Researcher: A binder for this site on the bacterial large ribosomal subunit protein bL21 has to cover greasy strand side chains while accommodating the charges and glycine-rich loops around them. We start from a 70-residue minibinder with two helices.

The target sequence is MFAVIETGGKQVRVHVGDVVKLDTLPGDVGGEIVFDRVLMLGGSEGDAGDDTRVGSPTVDAATVRGSIVEHGRHKKIHIYTYKPRQNSNRKRAGHRQNYTAVKIESIDG

The starting binder is QEHEEEERRLREMIRFLQRMIRKLRRKLRRGAKSGSMSAARFRRLTNMLINLEFILTTTIRQLEEAEAAQ

Predicted structure:
Amino acid sequence: MFAVIETGGKQVRVHVGDVVKLDTLPGDVGGEIVFDRVLMLGGSEGDAGDDTRVGSPTVDAATVRGSIVEHGRHKKIHIYTYKPRQNSNRKRAGHRQNYTAVKIESIDG
Amino acid sequence: QEHEEEERRLREMIRFLQRMIRKLRRKLRRGAKSGSMSAARFRRLTNMLINLEFILTTTIRQLEEAEAAQ
């Protein structure tokens, strides 16, 4: 069984037991997080059958629950710091986006 | 690194949605040809296809935006 959830404006496909890195979410490590914007539920991956539900925009009464595994930052990327003939100092070397890793515990709907 | 990971996830989602849409279109085509599918089931599957196509279009737009940010 899989679900497609919407969080942070992004679509993420999950199965129970998956650990997914998402945009930062509130809560302590070990805490429960609930995703109530479920766009799709299905029994078999890639099958659009009678056991598949696709929302308009969300599937009613569907919930995905997970637990926070960690809060972290994505790996630092090497950002080419370009100083053109004029300034361009909006770039910050070493800037990284934060994430929250969530283990998917259940899919209900 | 984060952009590459996001782009990879979006491409995987696009492939998944395209696969589902192809299978659903095939099912609708077979049902229409054979006449074996009820009108209610046909409408349900057609609405599902429309919703999947919307999700696909949105995901493609997100990928294009992520690629443009490179």

Modeller: Every structure and binding outcome here is a computed prediction, with no measurement behind it. Mutations always refer to the binder, and each candidate is built on the running best and compared with it.

Researcher: Q62, in the second helix, hydrogen-bonds to the backbone of target G9. What do you predict for Q62R?

Modeller: Probably weaker engagement, so we keep the starting design. No reliable pose emerges, but arginine may be unwelcome so near target K10.

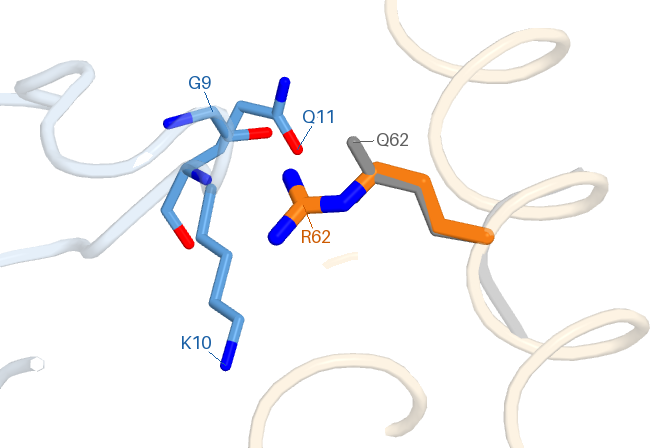
Q62R near target G9, K10 and Q11, with the old side chain gray, the new one orange and target residues blue. These views use one predicted model apiece and draw its polar contacts as dashes; some don't hold up in repeat predictions, and the text doesn't count them.

Researcher: F16, in the first helix, rests against target F2, R13, M40 and G46. Does F16M help or hurt?

Modeller: It helps in the prediction and becomes the running best. Methionine keeps only target F2 and R13, while binder Q62 gains contact with target K10 and the Q11 backbone. A flexible side chain may let the helices settle better.

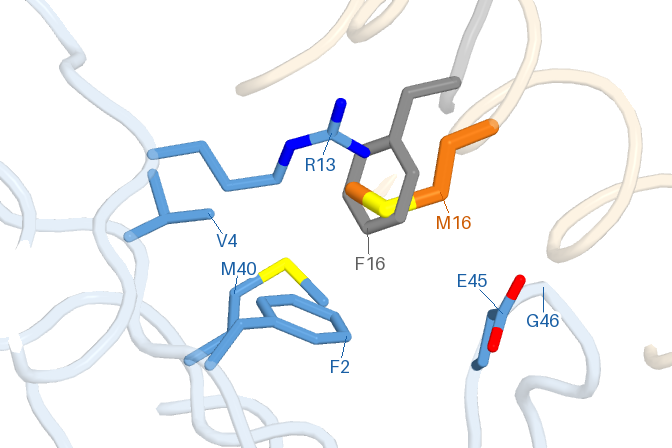
F16M with target F2, R13, M40 and G46.

Researcher: M13 touches target V4 and Q11, M48 touches target V54, and T58 hydrogen-bonds to target Q11. Do M13A, M48S and T58H together damage binding?

Modeller: They do: predicted binding suffers badly, and we discard them. The binder has no dependable placement. Shortening both methionines plausibly strips away hydrophobic contact, though the histidine could also be responsible.

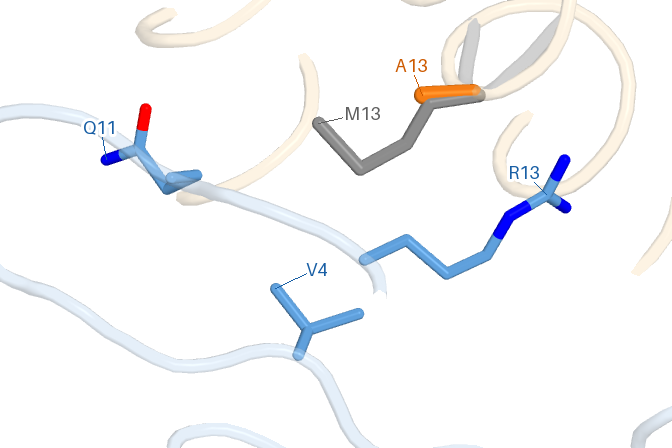
M13A with target V4, Q11 and R13.

Researcher: E2 forms a salt bridge with target K21 and a hydrogen bond with H74. M16 meets target F2 and R13, and L52 covers target M40 and V54. What follows from E2Q, M16I and L52E?

Modeller: Probably much weaker engagement, so none is kept. The pose is uncertain. I suspect the cost of burying glutamate against hydrophobic residues, but the mutations aren't separated.

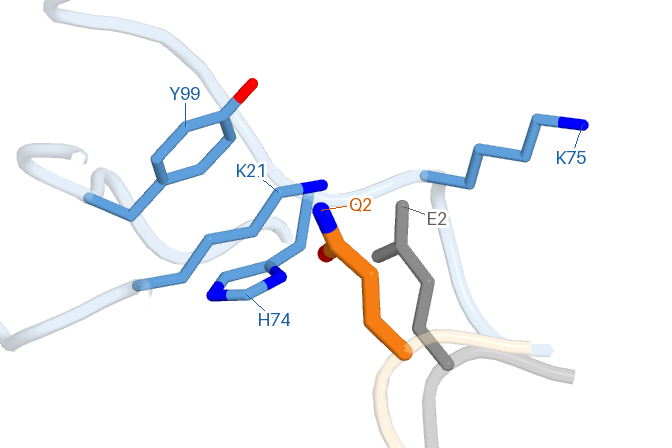
E2Q with target K21 and H74.

Researcher: E12 only grazes target R13. Is E12K a help or a hindrance?

Modeller: A large predicted hindrance, and it is dropped. With no trustworthy pose, contacts can't explain it. Reversing the charge may repel target R13 or disturb the binder's own helix.

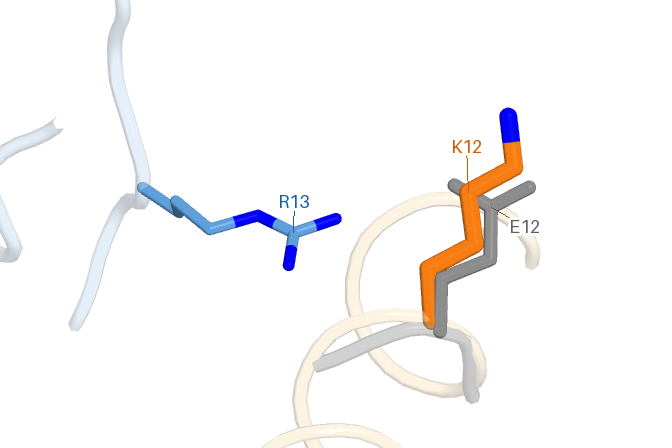
E12K beside target R13.

Researcher: E2 still has its salt bridge to target K21 and hydrogen bond to H74. Does E2F harm binding?

Modeller: It doesn't; predicted binding improves, giving a new running best. Phenylalanine gives up both polar links and lies against target H74. Ring contact may be worth more here than a salt bridge competing with water.

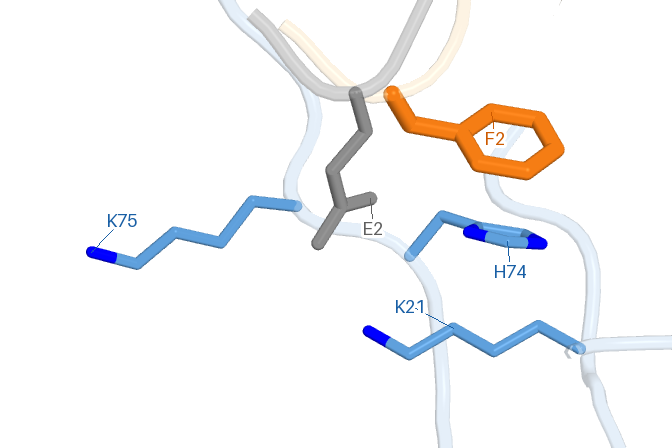
E2F with target K21, H74 and K75.

Researcher: M20 sits against target M40 and T52. What do you expect from M20L?

Modeller: Probably no real change in engagement, so methionine stays. Leucine meets target A48 instead, and binder M16 loses target R13. It seems to trade one modest hydrophobic contact for another.

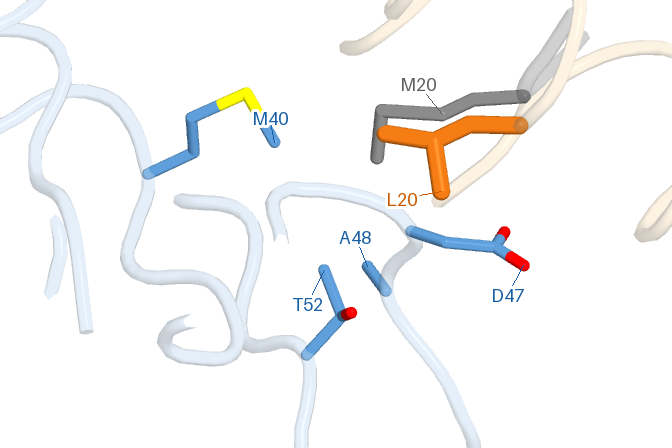
M20L with target M40, A48 and T52.

Researcher: R25 has no consistent partner, N51 hydrogen-bonds to target S56 and the G55 backbone, T58 touches target Q11, and T59 just brushes it. Do R25Q, N51D, T58D and T59A help or hurt?

Modeller: They hurt heavily in the prediction and are set aside. No convincing complex forms. Aspartate cannot donate hydrogen bonds as asparagine and threonine can, which may matter, but no single mutation can be blamed.

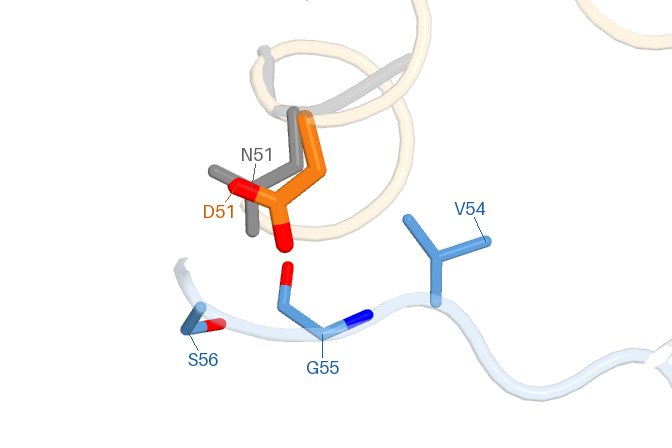
N51D with target V54, G55 and S56.

Researcher: M13 contacts target V4 and Q11, while L17 scarcely reaches target M40. Would M13L with L17Y damage binding?

Modeller: No, modelled binding improves, and both join the running best. L13 keeps target Q11, while Y17 lies against target M40 and hydrogen-bonds to Q11. Binder N51 loses its bonds to target G55 and S56. Tyrosine plausibly suits this half-greasy, half-polar spot, though the gain belongs to the pair.

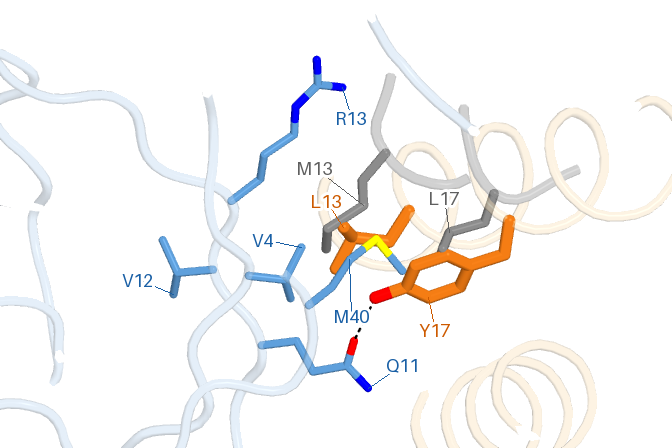
M13L and L17Y with target V4, Q11 and M40.

Researcher: M16 touches target F2 and R13. R19 lies near that same arginine and pairs with target D47. L45 skims target D50, and Q62 hydrogen-bonds to target Q11. Your prediction for M16Q, R19Y, L45F and Q62T?

Modeller: Probably far weaker engagement; the running best stands. The pose is unresolved. A polar residue against target F2, the lost salt bridge or the shorter reach at binder position 62 could each contribute.

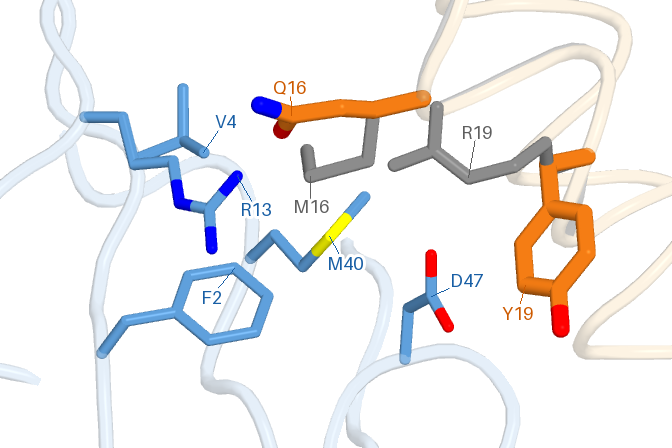
M16Q and R19Y with target F2, R13 and D47.

Researcher: Q1 touches target I77, M20 now meets target M40, D47 and A48, T57 has no stable partner, and T59 hydrogen-bonds to target Q11. Do Q1D, M20Y, T57G and T59A help or hurt?

Modeller: They are predicted to help, and all carry forward. Y20 keeps methionine's partners, adds target F2 and T52, and hydrogen-bonds to the target G46 backbone. D1 and G57 make no lasting contact, and A59 hardly reaches target Q11. Tyrosine bridging strands and loop is the likeliest explanation, though it isn't isolated.

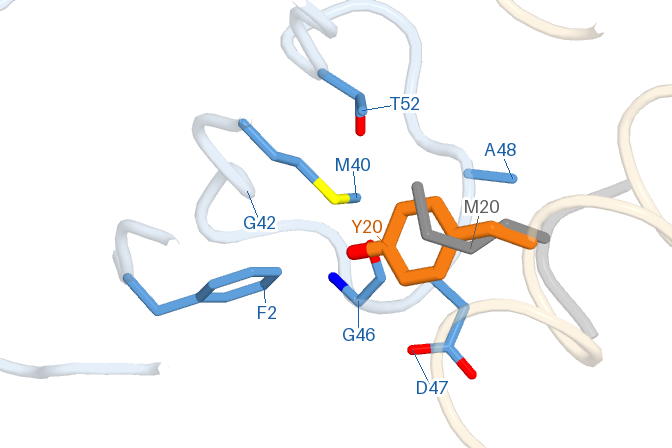
M20Y with target F2, M40, G46, D47, A48 and T52.

Researcher: L13 leans on target Q11, and Y20 spans target F2, M40, T52 and the G46 to A48 loop. Do L13R and Y20Q impair binding?

Modeller: They do, severely by prediction, so we drop both. No credible pose remains. Glutamine lacks the ring's broad surface, and arginine brings positive charge near target R13; either might account for it.

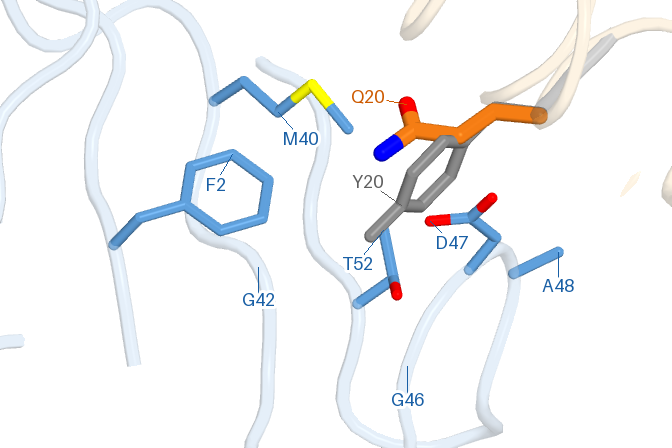
Y20Q with target F2, M40, G46 and A48.

Researcher: N51 again hydrogen-bonds to target S56 and the G55 backbone. What would N51L do?

Modeller: Probably weaken engagement, so asparagine stays. Leucine touches target V54 and S56 but cannot make those hydrogen bonds, and in this design the greasy contact apparently doesn't compensate.

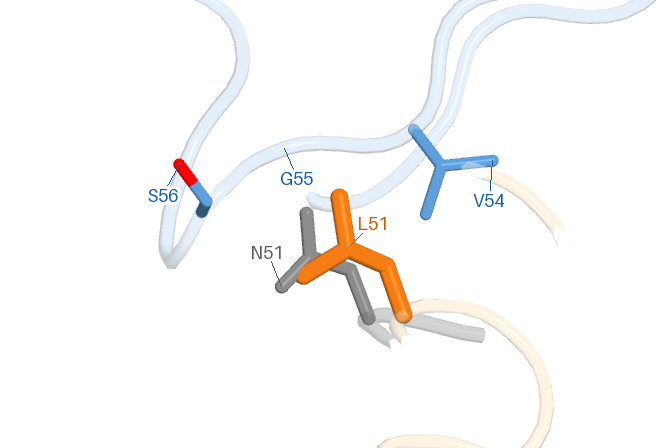
N51L with target V54, G55 and S56.

Researcher: D1 has no regular partner, K23 touches target D47, and I55 contacts target L39 while its backbone bonds to target Q11. Help or harm from D1S, K23N and I55L?

Modeller: Predicted help, making this the running best. S1 stays free, L55 keeps isoleucine's contacts, and N23 hydrogen-bonds to the target G46 backbone. Binder K27 gains a salt bridge with target D47, while binder R41 loses one with target D50. A better fit to the loop may contribute, but the credit is shared.

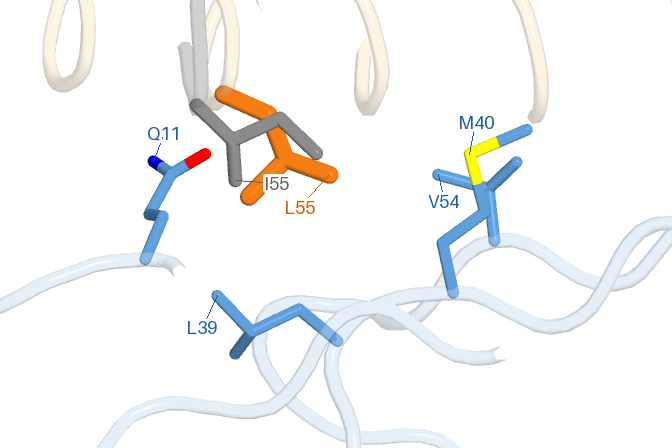
I55L with target Q11, L39, M40 and V54.

Researcher: H3 makes only glancing contact with target Q97. Does H3L damage binding?

Modeller: It doesn't; predicted binding is about the same, and histidine stays. Leucine reaches target I77 and binder Y20 regains target T52, but these additions seem to count for little.

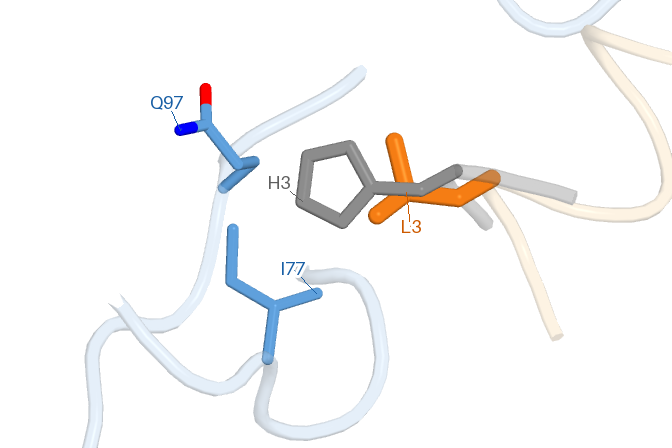
H3L with target I77 and Q97.

Researcher: Binder F2 touches target H74 and Q97, L13 meets target Q11, Y17 bonds to that glutamine and covers target M40, and L24 touches target A48. What do you predict for F2L, L13V, Y17F and L24R?

Modeller: Probably much weaker engagement, and none is retained. The binder's position is unclear. Y17F removes a hydrogen-bonding hydroxyl, but two smaller side chains and a new charge arrive with it, so the cause stays open.

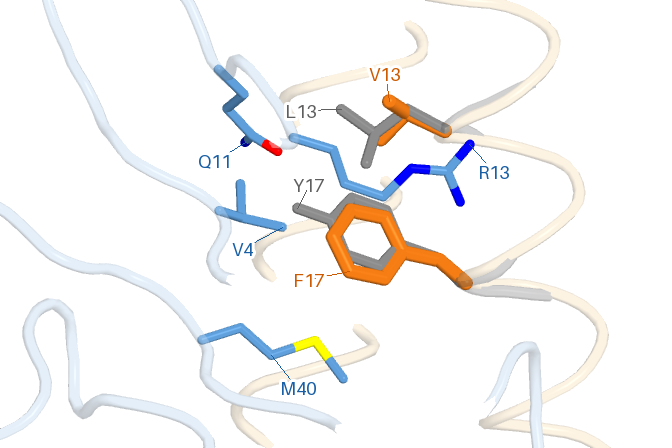
Y17F and L13V with target V4, Q11 and M40.

Researcher: N51 lies along target V54, G55 and S56, hydrogen-bonding to the serine, and L52 covers target M40 and V54. Does N51L with L52V help or hurt?

Modeller: Neither, in the prediction, so the running best is unchanged. L51 touches target V54 and S56, and V52 keeps only V54. Binder L13, M16 and R19 gain target R13, E45 and G46 respectively, which may offset the losses. N51L alone hurt an earlier design, so its cost appears to depend on context.

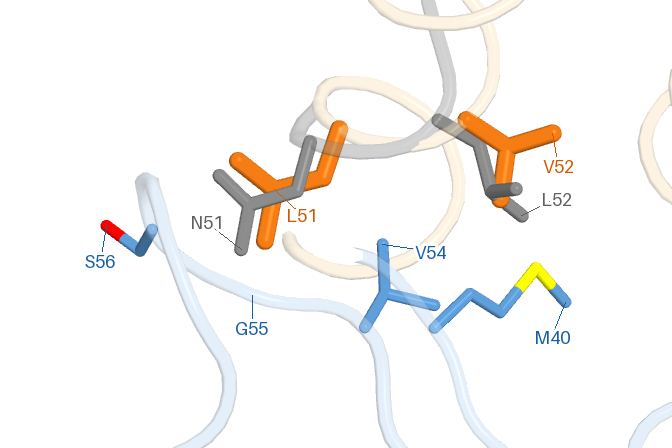
N51L and L52V with target M40, V54, G55 and S56.

Researcher: Which design comes out best overall?

Modeller: The candidate that added D1S, K23N and I55L. It is predicted to bind far better than the start, and its modelled interface is confident.

Its sequence is SFHEEEERRLRELIRMYQRYIRNLRRKLRRGAKSGSMSAARFRRLTNMLINLEFLLGTAIRQLEEAEAAQ

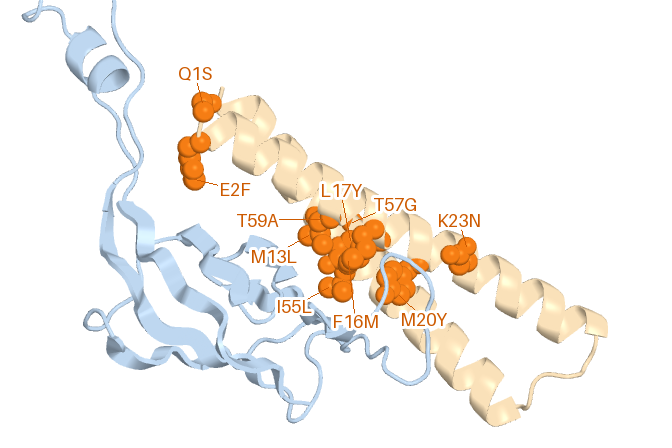
The final complex, with the target pale blue, the binder pale orange and side chains that differ from the start as orange spheres.

Researcher: What does this target want from a binder?

Modeller: The predictions favor hydrophobic cover for target F2, L39, M40 and V54, supplied by binder M16, Y17, Y20, M48, L52 and L55. The tyrosines also offer hydrogen bonds, Y17 to target Q11 and Y20, in the final model, to the target S44 backbone, though both arrived with other mutations. The clearest single gains are methionine at binder position 16 and phenylalanine at position 2, against target H74.

Around that core, the models favor polar partners: binder N23 and K27 for the target's G46 to A48 loop, N51 for target S56, and Q62 for the backbone of target G9 and Q11. Binder E6 pairs with target K10, and L13 rests on target Q11.

They disfavor lysine at binder position 12 and arginine at 62, both near positive target residues. Less certainly, because those mutations came in groups, they argue against small, polar or charged replacements for the binder's hydrophobic residues at 13, 16, 20, 48 and 52.